Target, a DUF5615 domain-containing protein from the PVC group (possibly a single domain of it): MSEIRLYVDEDASEGAVIVALRARGIDVVTTAETGHLGVADADQLAWATEQERVLYTFNVRDFARLHGEYLSKGLRHCGIVVLPDQHCSTREKIRRVARFIRSKTAEDMSGHMEYL

Starting minibinder, 64 residues: QKRSRRERRWIRRVVRLNLRSMRRYLRSKIRAYRSGGGVTLEEVLEAIEQLLNFVIMAAKALAQ

The predicted pose of the binder on its target:
Amino acid sequence: MSEIRLYVDEDASEGAVIVALRARGIDVVTTAETGHLGVADADQLAWATEQERVLYTFNVRDFARLHGEYLSKGLRHCGIVVLPDQHCSTREKIRRVARFIRSKTAEDMSGHMEYL
Amino acid sequence: QKRSRRERRWIRRVVRLNLRSMRRYLRSKIRAYRSGGGVTLEEVLEAIEQLLNFVIMAAKALAQ
């Protein structure tokens, strides 16, 4: 069983969140760090899948649509996790993501979209 | 195109798990809307639309 490795999109990549997740030993890369600023959501999901990373985003609508398209075409991604309540505190975002990472494996997330 | 038995089983698992997560999300939105917790009717309708769209895509995937 493998630990989850994250790819975090531009809107979800709050500096304090990224630092806190890394301090907890979680393998995180961001859109900016991987040179994906301005890249279409579909291409980012494809890249994250190639890297065997779960994509973390605030964008429920766009990624739910992509997830449904993958499913209908028989394509597999390595997982999507969405945090749709952007009003929650930075500390709460860290808590939810860290708890999720500890409760799931990379294998659990294959082809799955999880709502936090 | 016809899907293998193994692929169809995997799709059913994905659909079941995703529907569970989406139902939990939708119930949270409805509860917040009813309690005046900063969720609008439009946000609830968006969540319903997302669930409906997923069900349609799941049905298409399982029909293959």
């Amino acid at each position: 069983m493998s630990e989850i490795r994250l790819y975090v999109d531009e809107d979800a990549s709050e500096g304090a969140v990224i630092v806190a997740l890394r301090a907890r030993g979680i393998d995180v890369v961001t859109t900016a760090e991987t040179g994906h600023l301005g890249v279409a959501d579909a291409d980012q999901l494809a890249w994250a899948t190639e890297q065997e990373r779960v994509l973390y985003t605030f964008n429920v609508r766009d990624f739910a649509r992509l997830h449904g398209e993958y499913l209908s075409k028989g394509l597999r991604h390595c997982g999507i996790v969405v945090l749709p309540d952007q009003h929650c505190s930075t500390r709460e975002k860290i808590r939810r993501v860290a708890r999720f990472i500890r409760s799931k494996t990379a294998e659990d997330m294959s082809g799955h979209m999880e709502y936090l | 195109q016809k899907r293998s038995r193994r692929e169809r089983r995997w799709i059913r698992r994905v659909v079941r798990l995703n529907l569970r997560s989406m139902r939990r999300y939708l119930r949270s939105k409805i509860r917040a809307y009813r309690s005046g917790g900063g969720v609008t009717l439009e946000e609830v309708l968006e969540a319903i639309e997302q669930l409906l769209n997923f069900v349609i895509m799941a049905a298409k995937a399982l029909a293959q």

The site comprised a helical stretch of the target from V60 to K73, a strand from H112 to Y115, and nearby residues including R76, P84, D108 and G111. Helix 1 of the binder lay along the strand and adjoining loops, while helix 2 faced the helical stretch. All complexes were modeled, and the binding outcomes are predictions drawn from those models, not measurements. Every edit was made in the binder, each time on the best design so far, called the current lead.

Trial 1 made V14Y and L17Q in helix 1. V14 had rested against target L71 and G111, and L17 had grazed target H112. With these edits, the binder was predicted to grip more loosely than the starting design, which remained the lead. The variant could not be placed reliably, leaving no contacts to explain the loss.

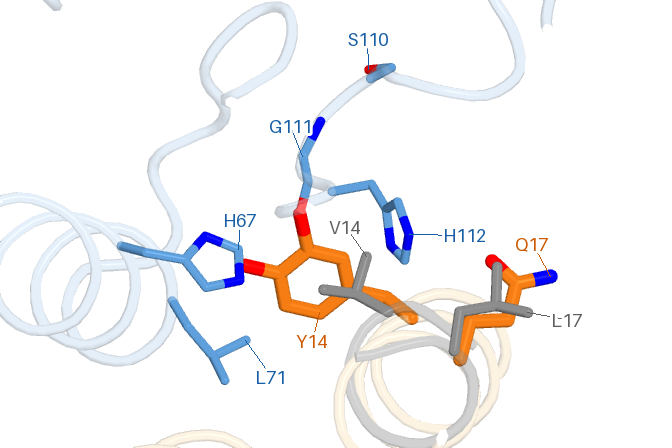
V14Y and L17Q near target L71, G111 and H112, with old side chains gray, new ones orange and target residues blue. Only one of the repeated predictions is pictured each time, with dashes for its possible hydrogen bonds; the description keeps to bonds found in a majority of the models.

Trial 2 made Q50H in helix 2, where the glutamine had lain against target V60. The prediction showed essentially no change from the current lead, and the edit was not kept. H50 reached target R61 as well as V60, but the added contact apparently brought little net benefit.

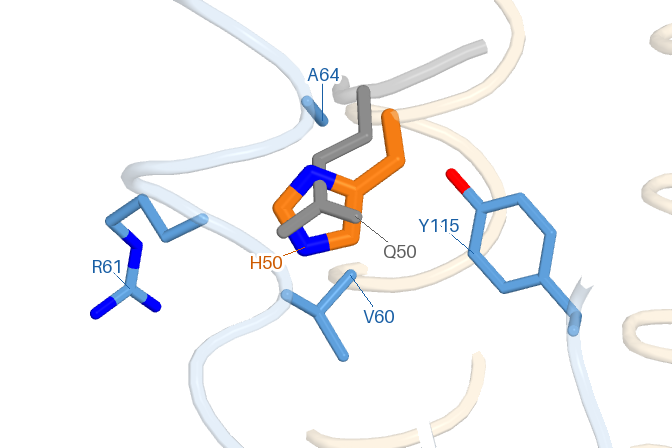
Q50H beside target V60, R61, A64 and Y115.

Trial 3 paired N18L with M57Q. In helix 1, N18 had hydrogen-bonded to target H67 and the M113 backbone; in helix 2, M57 had covered target G68 and E69. The pair gave a worse predicted binder and was dropped. No dependable binding arrangement emerged. A leucine side chain cannot form hydrogen bonds, a plausible cause, although M57Q may have contributed.

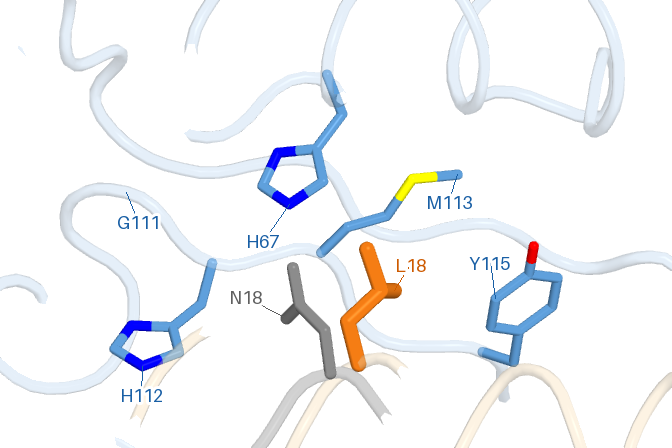
N18L among target H67, H112 and M113.

Trial 4 made W10T in helix 1, where the tryptophan had pressed against target R76 and G111. Predicted affinity stood below that of the current lead, which was retained. The binder's position became uncertain. Threonine is probably too small to replace a broad indole ring against an arginine side chain and the exposed backbone of a glycine.

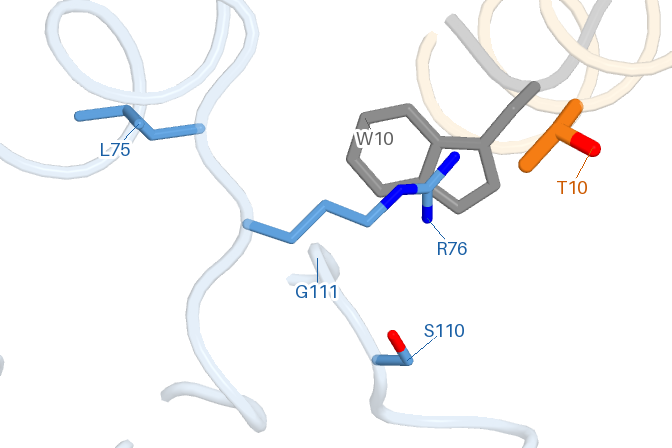
W10T near target L75, R76, S110 and G111.

Trial 5 made V14R and L17A, replacing the valine that contacted target L71 and G111 and the leucine that brushed target H112. Once edited, the binder was expected to grip more tightly, and it became the current lead. R14 kept the G111 contact and hydrogen-bonded to the backbone of target D108. A17 remained marginal, while binder N18 settled against target M113. Arginine's ability to reach a backbone carbonyl may explain the gain, but neither edit was tested alone.

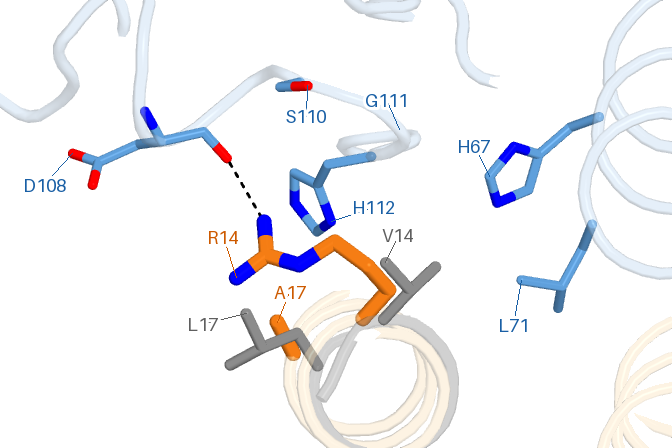
V14R and L17A with target L71, D108, G111 and H112.

Trial 6 made A61D in helix 2, where the alanine had sat against target L71. The computed result was a large regression, and alanine stayed. The complex could not be modeled with confidence. Pressing a carboxylate against leucine would strip it of water without supplying a polar partner, which probably accounts for the penalty.

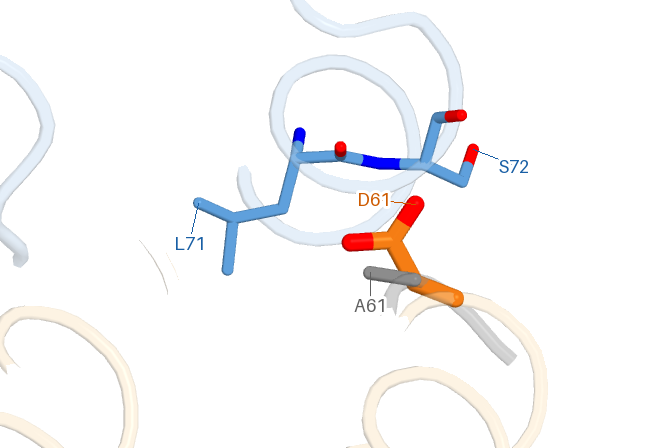
A61D beside target L71 and S72.

Trial 7 combined W10R with A17L. W10 had leaned on target R76 and G111, and A17 had only skimmed target H112. The combination yielded a worse predicted binder and was discarded. R10 found no stable partner, and L17 stayed peripheral. Binder N18 gained a hydrogen bond to target H112 but lost its packing against M113, while binder R14 lost its bond to target D108 and binder Q50 left target V60. Removing the indole may have unsettled the wider interface.

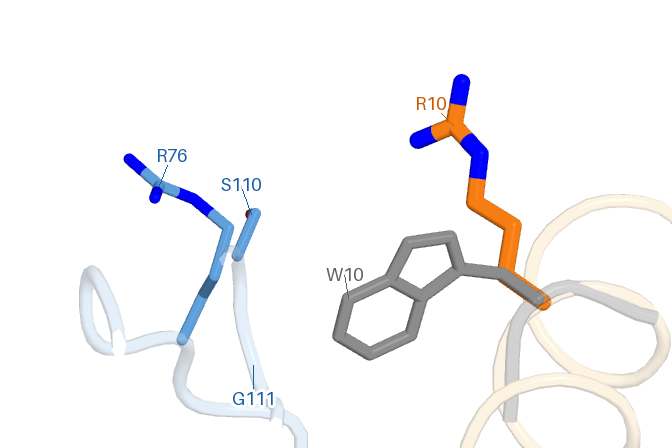
W10R near target R76, S110 and G111.

Trial 8 made N18L and Q50Y. N18 had hydrogen-bonded to target H67 and the M113 backbone and nestled against M113, while Q50 had touched target V60. Modeled affinity fell far below that of the current lead, and neither edit was kept. No trustworthy placement was obtained. Both variants carrying L18 had now lost ground, suggesting a need for hydrogen bonding there, though each included a second edit.

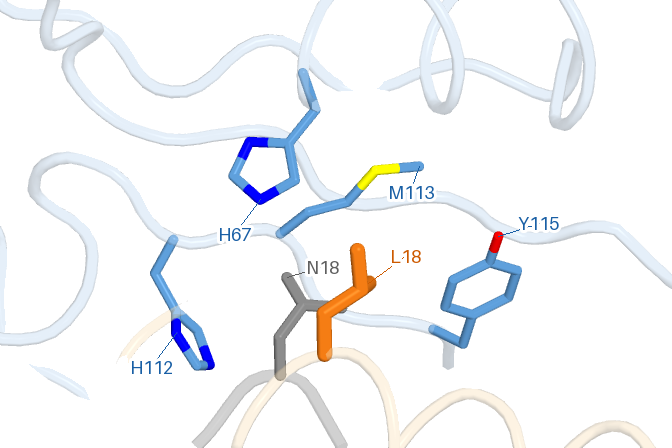
N18L with target H67, H112, M113 and Y115.

Trial 9 made W10R alone, again replacing the ring that lay against target R76 and G111. The binder was predicted to hold the target more loosely, so tryptophan stayed. R10 made no lasting contact. Binder R3 lost its hydrogen bond to target S72, and binder I11 and R14 lost their packing against target L71 and G111, respectively. W10R was thus unfavorable even without A17L, plausibly because it removed a flat surface and brought a positive charge near target R76.

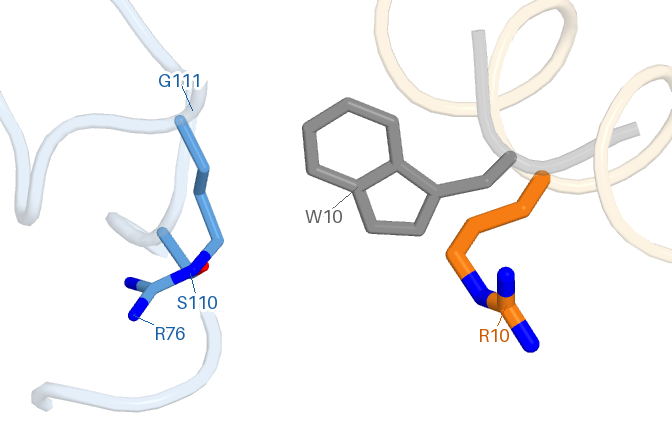
W10R alongside target R76, S110 and G111.

Trial 10 paired R3Q with S21F. The loop residue R3 had hydrogen-bonded to the backbone of target S72. In helix 1, S21 had fitted against target E114, hydrogen-bonding to it and to the Y115 backbone. The prediction was a severe regression, and the pair was rejected. The binding geometry was unresolved. Phenylalanine may be too bulky so close to the strand, but its effect could not be separated from that of R3Q.

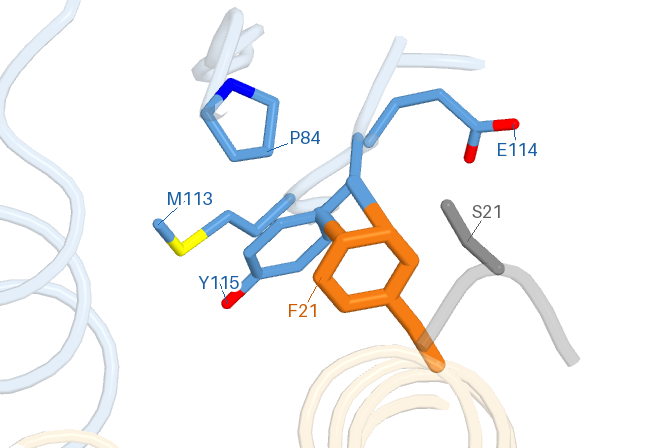
S21F near target P84, M113, E114 and Y115.

Trial 11 made V15Y and K29H in helix 1 and E43T in helix 2. V15 and K29 had made glancing contact with target L71 and D85, respectively, and E43 had no consistent target partner. Together they produced a far worse predicted binder and were dropped. The variant had no reliable placement, and the sparse original contacts did not explain so large a loss.

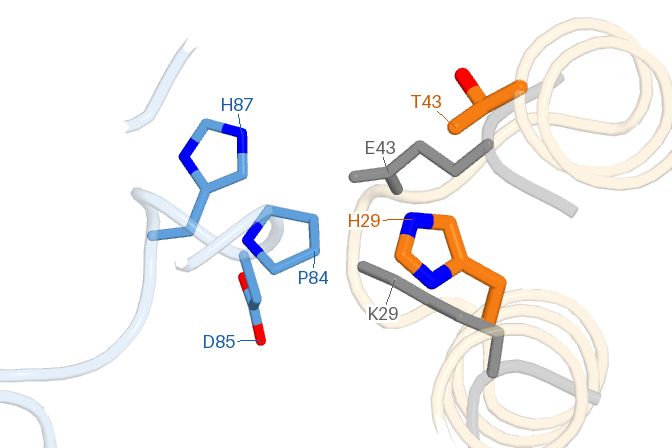
K29H and E43T with target P84, D85 and H87.

Trial 12 combined R3A, R24V and M57R. R3 had bonded to the backbone of target S72, R24 in helix 1 had formed a salt bridge with target E114, and M57 had covered target G68. Computed affinity was below that of the current lead, which stood. New contacts could not be assigned. Giving up the polar interactions of both arginines is a possible cause, although no edit was isolated.

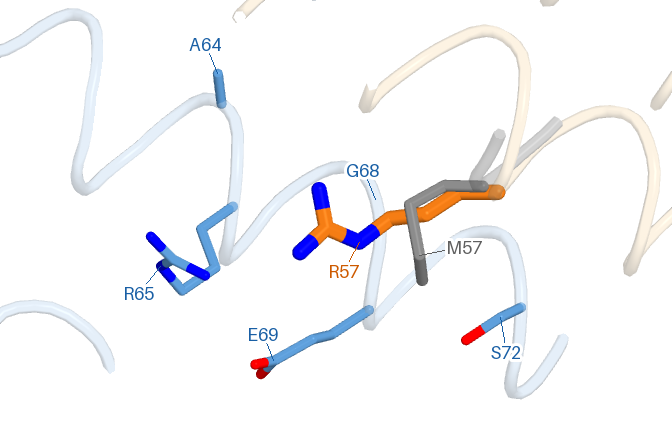
M57R beside target R65, G68 and E69.

Trial 13 made W10Y and A58G. W10 had contacted target R76 and G111, and A58 in helix 2 had lightly touched target L71. After these edits, the modeled grip was looser, and neither was retained. Y10 only grazed target S110 and G111, and G58 made no steady contact, although binder R14 gained a hydrogen bond to the target S110 backbone. Tyrosine may cover too little of the loop, and glycine may also have destabilized helix 2.

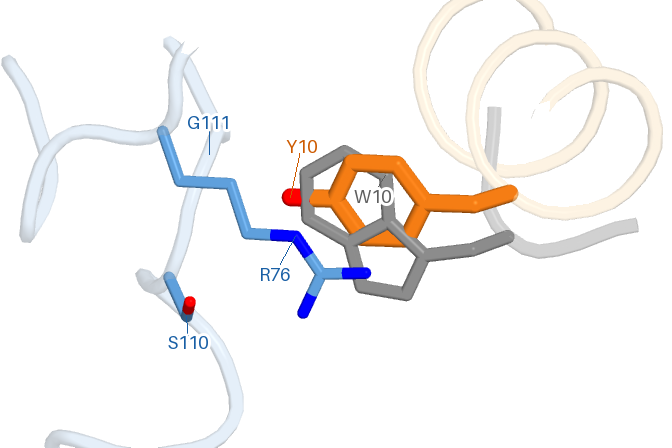
W10Y near target R76, S110 and G111.

Trial 14 paired N18D with M57R, altering the asparagine bonded to target H67 and M113 and the methionine over target G68. The pair registered as a predicted regression and was set aside. D18 kept both hydrogen bonds and added one to target H112, while R57 lay against target R65 and G68. Binder V15 gained contact with target L71, and binder Q50 lost target V60. These contacts did not readily explain the loss; burying aspartate or placing arginine beside target R65 may have been costly.

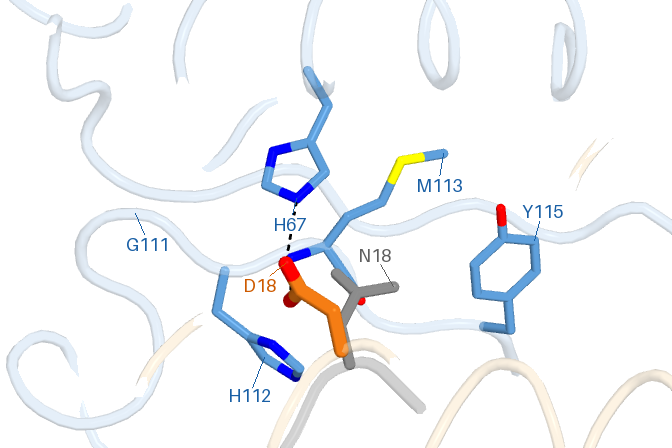
N18D among target H67, H112 and M113.

Trial 15 made Q50H and M57A, at the helix 2 positions touching target V60 and G68, respectively. The result was a better predicted binder, which became the current lead. H50 contacted target V60 and R61, and A57 still met G68. Binder N18 exchanged packing against target M113 for a hydrogen bond to H112, binder I11 left target L71, and binder E49 lost its salt bridge to target R61. Because Q50H had been neutral on the starting design, M57A was the likelier contributor, perhaps letting the helices fit more closely.

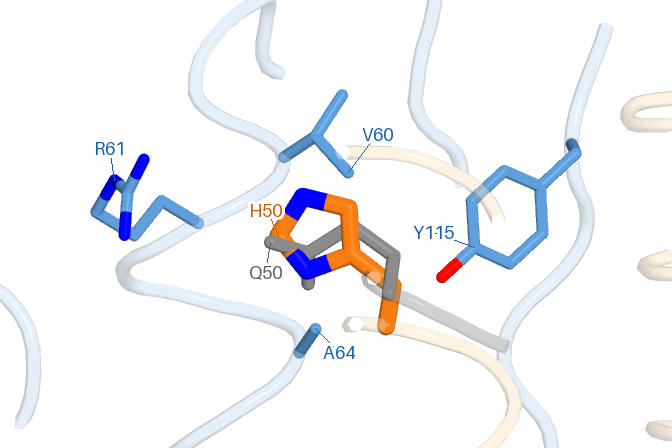
Q50H with target V60, R61, A64 and Y115.

Trial 16 made H50F, where histidine had rested on target V60 and R61. Predicted affinity rose above that of the current lead, and the edit was carried forward. F50 touched the same residues, and the salt bridge from binder E49 to target R61 returned. A nonpolar ring probably suited the valine and the aliphatic part of the arginine better than a polar imidazole did.

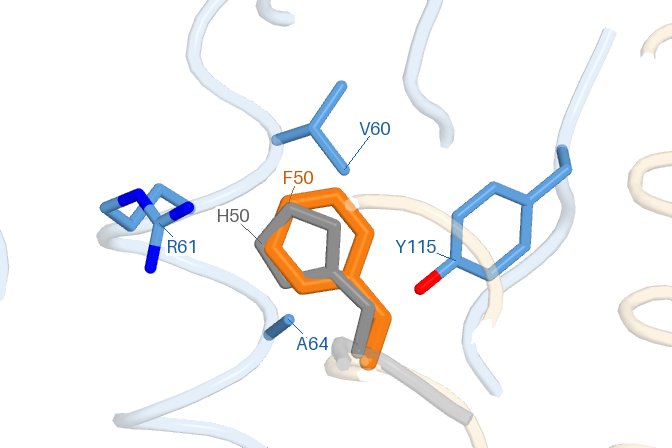
H50F beside target V60, R61, A64 and Y115.

Trial 17 combined Y25F, K29R and F50L. In helix 1, Y25 had lain against target P84 and Y115, while K29 had no persistent contact; F50 had met target V60 and R61. So edited, the binder was expected to hold more tightly, and it took over as lead. F25 kept both partners, R29 brushed target P84, and L50 retained only target V60. The tyrosine hydroxyl thus appeared dispensable, but the contacts did not reveal which edit helped.

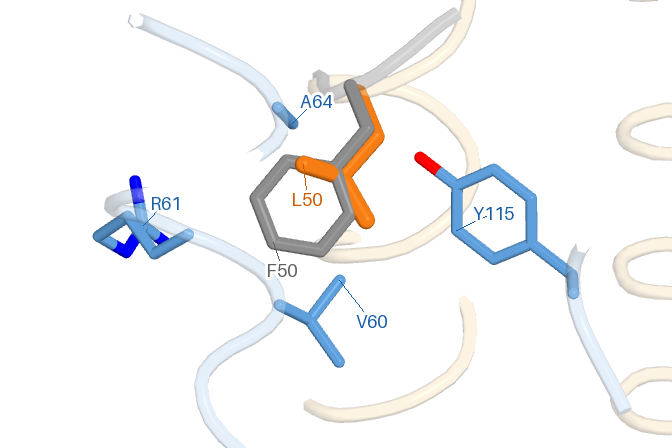
F50L near target V60, R61, A64 and Y115.

Trial 18 made L50H, replacing the leucine set against target V60. This was a computed regression from the current lead, and leucine stayed. H50 touched both target V60 and R61. Histidine had now fared worse than both phenylalanine and leucine in direct comparisons, suggesting that nonpolar character mattered more here than reaching an extra residue.

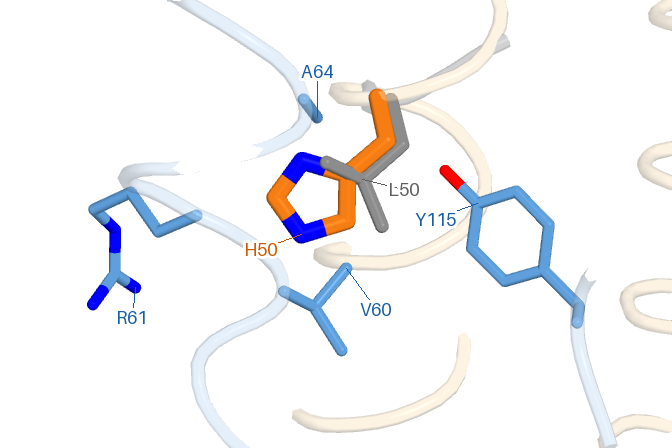
L50H alongside target V60, R61, A64 and Y115.

Trial 19 made M22H in helix 1 and V55K in helix 2. M22 had leaned against target Y115, and V55 had no regular contact with the target. The pair gave a better predicted binder and was adopted. H22 both contacted and hydrogen-bonded to target Y115, which binder L50 now also touched, while K55 stayed unengaged. Binder N18 gained a bond to the target G111 backbone, and binder S21 shifted its backbone bond from target Y115 to M113. Histidine may suit tyrosine by offering both a ring and a polar partner, though an indirect benefit from V55K could not be excluded.

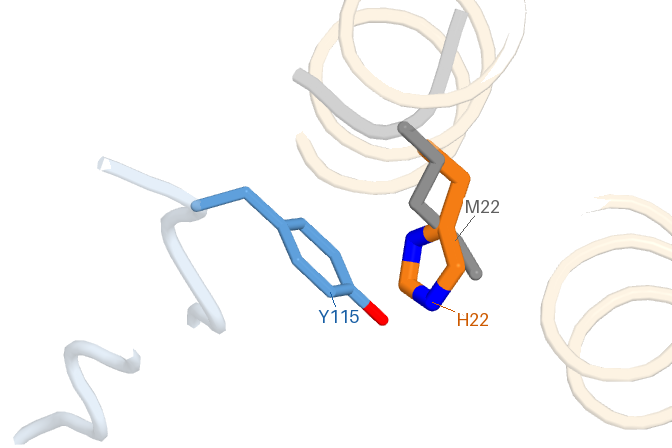
M22H beside target Y115.

The best design overall was the lead from trial 19: QKRSRRERRWIRRRVRANLRSHRRFLRSRIRAYRSGGGVTLEEVLEAIELLLNFKIAAAKALAQ

It carried V14R, L17A, M22H, Y25F, K29R, Q50L, V55K and M57A. Its interface was modeled with confidence, and it was predicted to bind far better than the starting design.

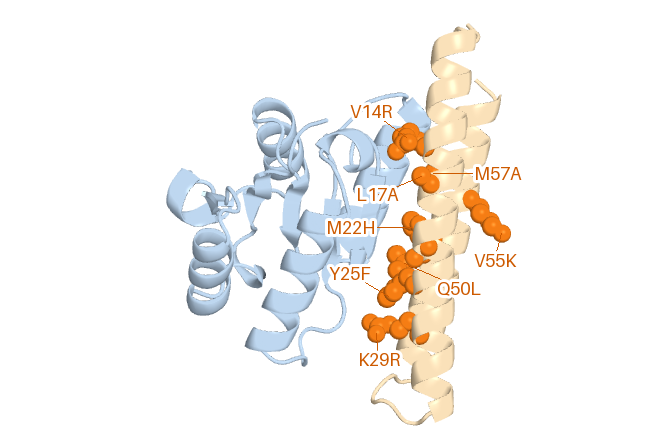
The final complex, with the target pale blue, the binder pale orange and side chains that differ from the start shown as orange spheres.

Against this target, the predictions favored a first helix that hydrogen-bonds to exposed backbone, flanked by aromatic side chains. At one end, binder position 10 favored tryptophan over target R76 and G111. At the other, binder H22 met target Y115, and binder F25 covered target P84 and Y115. Between them, the long binder R14 reached the backbone of target D108 and S110, the neutral amide of binder N18 bonded to target H67 and the G111 and M113 backbone, and the small binder S21 also bonded to that of M113. Apart from W10, these preferences rested on combined edits and are less certain.

On helix 2, the predictions favored nonpolar side chains: leucine or phenylalanine at 50 against target V60, and alanines at 57 and 61 against target G68 and L71. Binder F54, never edited, lay against target H67 and L71. At the edges of the final interface, binder E46 formed a salt bridge with target R61, and binder R3 bonded to the target S72 backbone. The clearest things to avoid were aspartate at binder position 61, smaller or charged replacements for W10, and a polar residue at 50. More tentatively, the predictions also disfavored leucine or aspartate at 18, a bulky ring at 21, arginine at 57 and the removal of R3.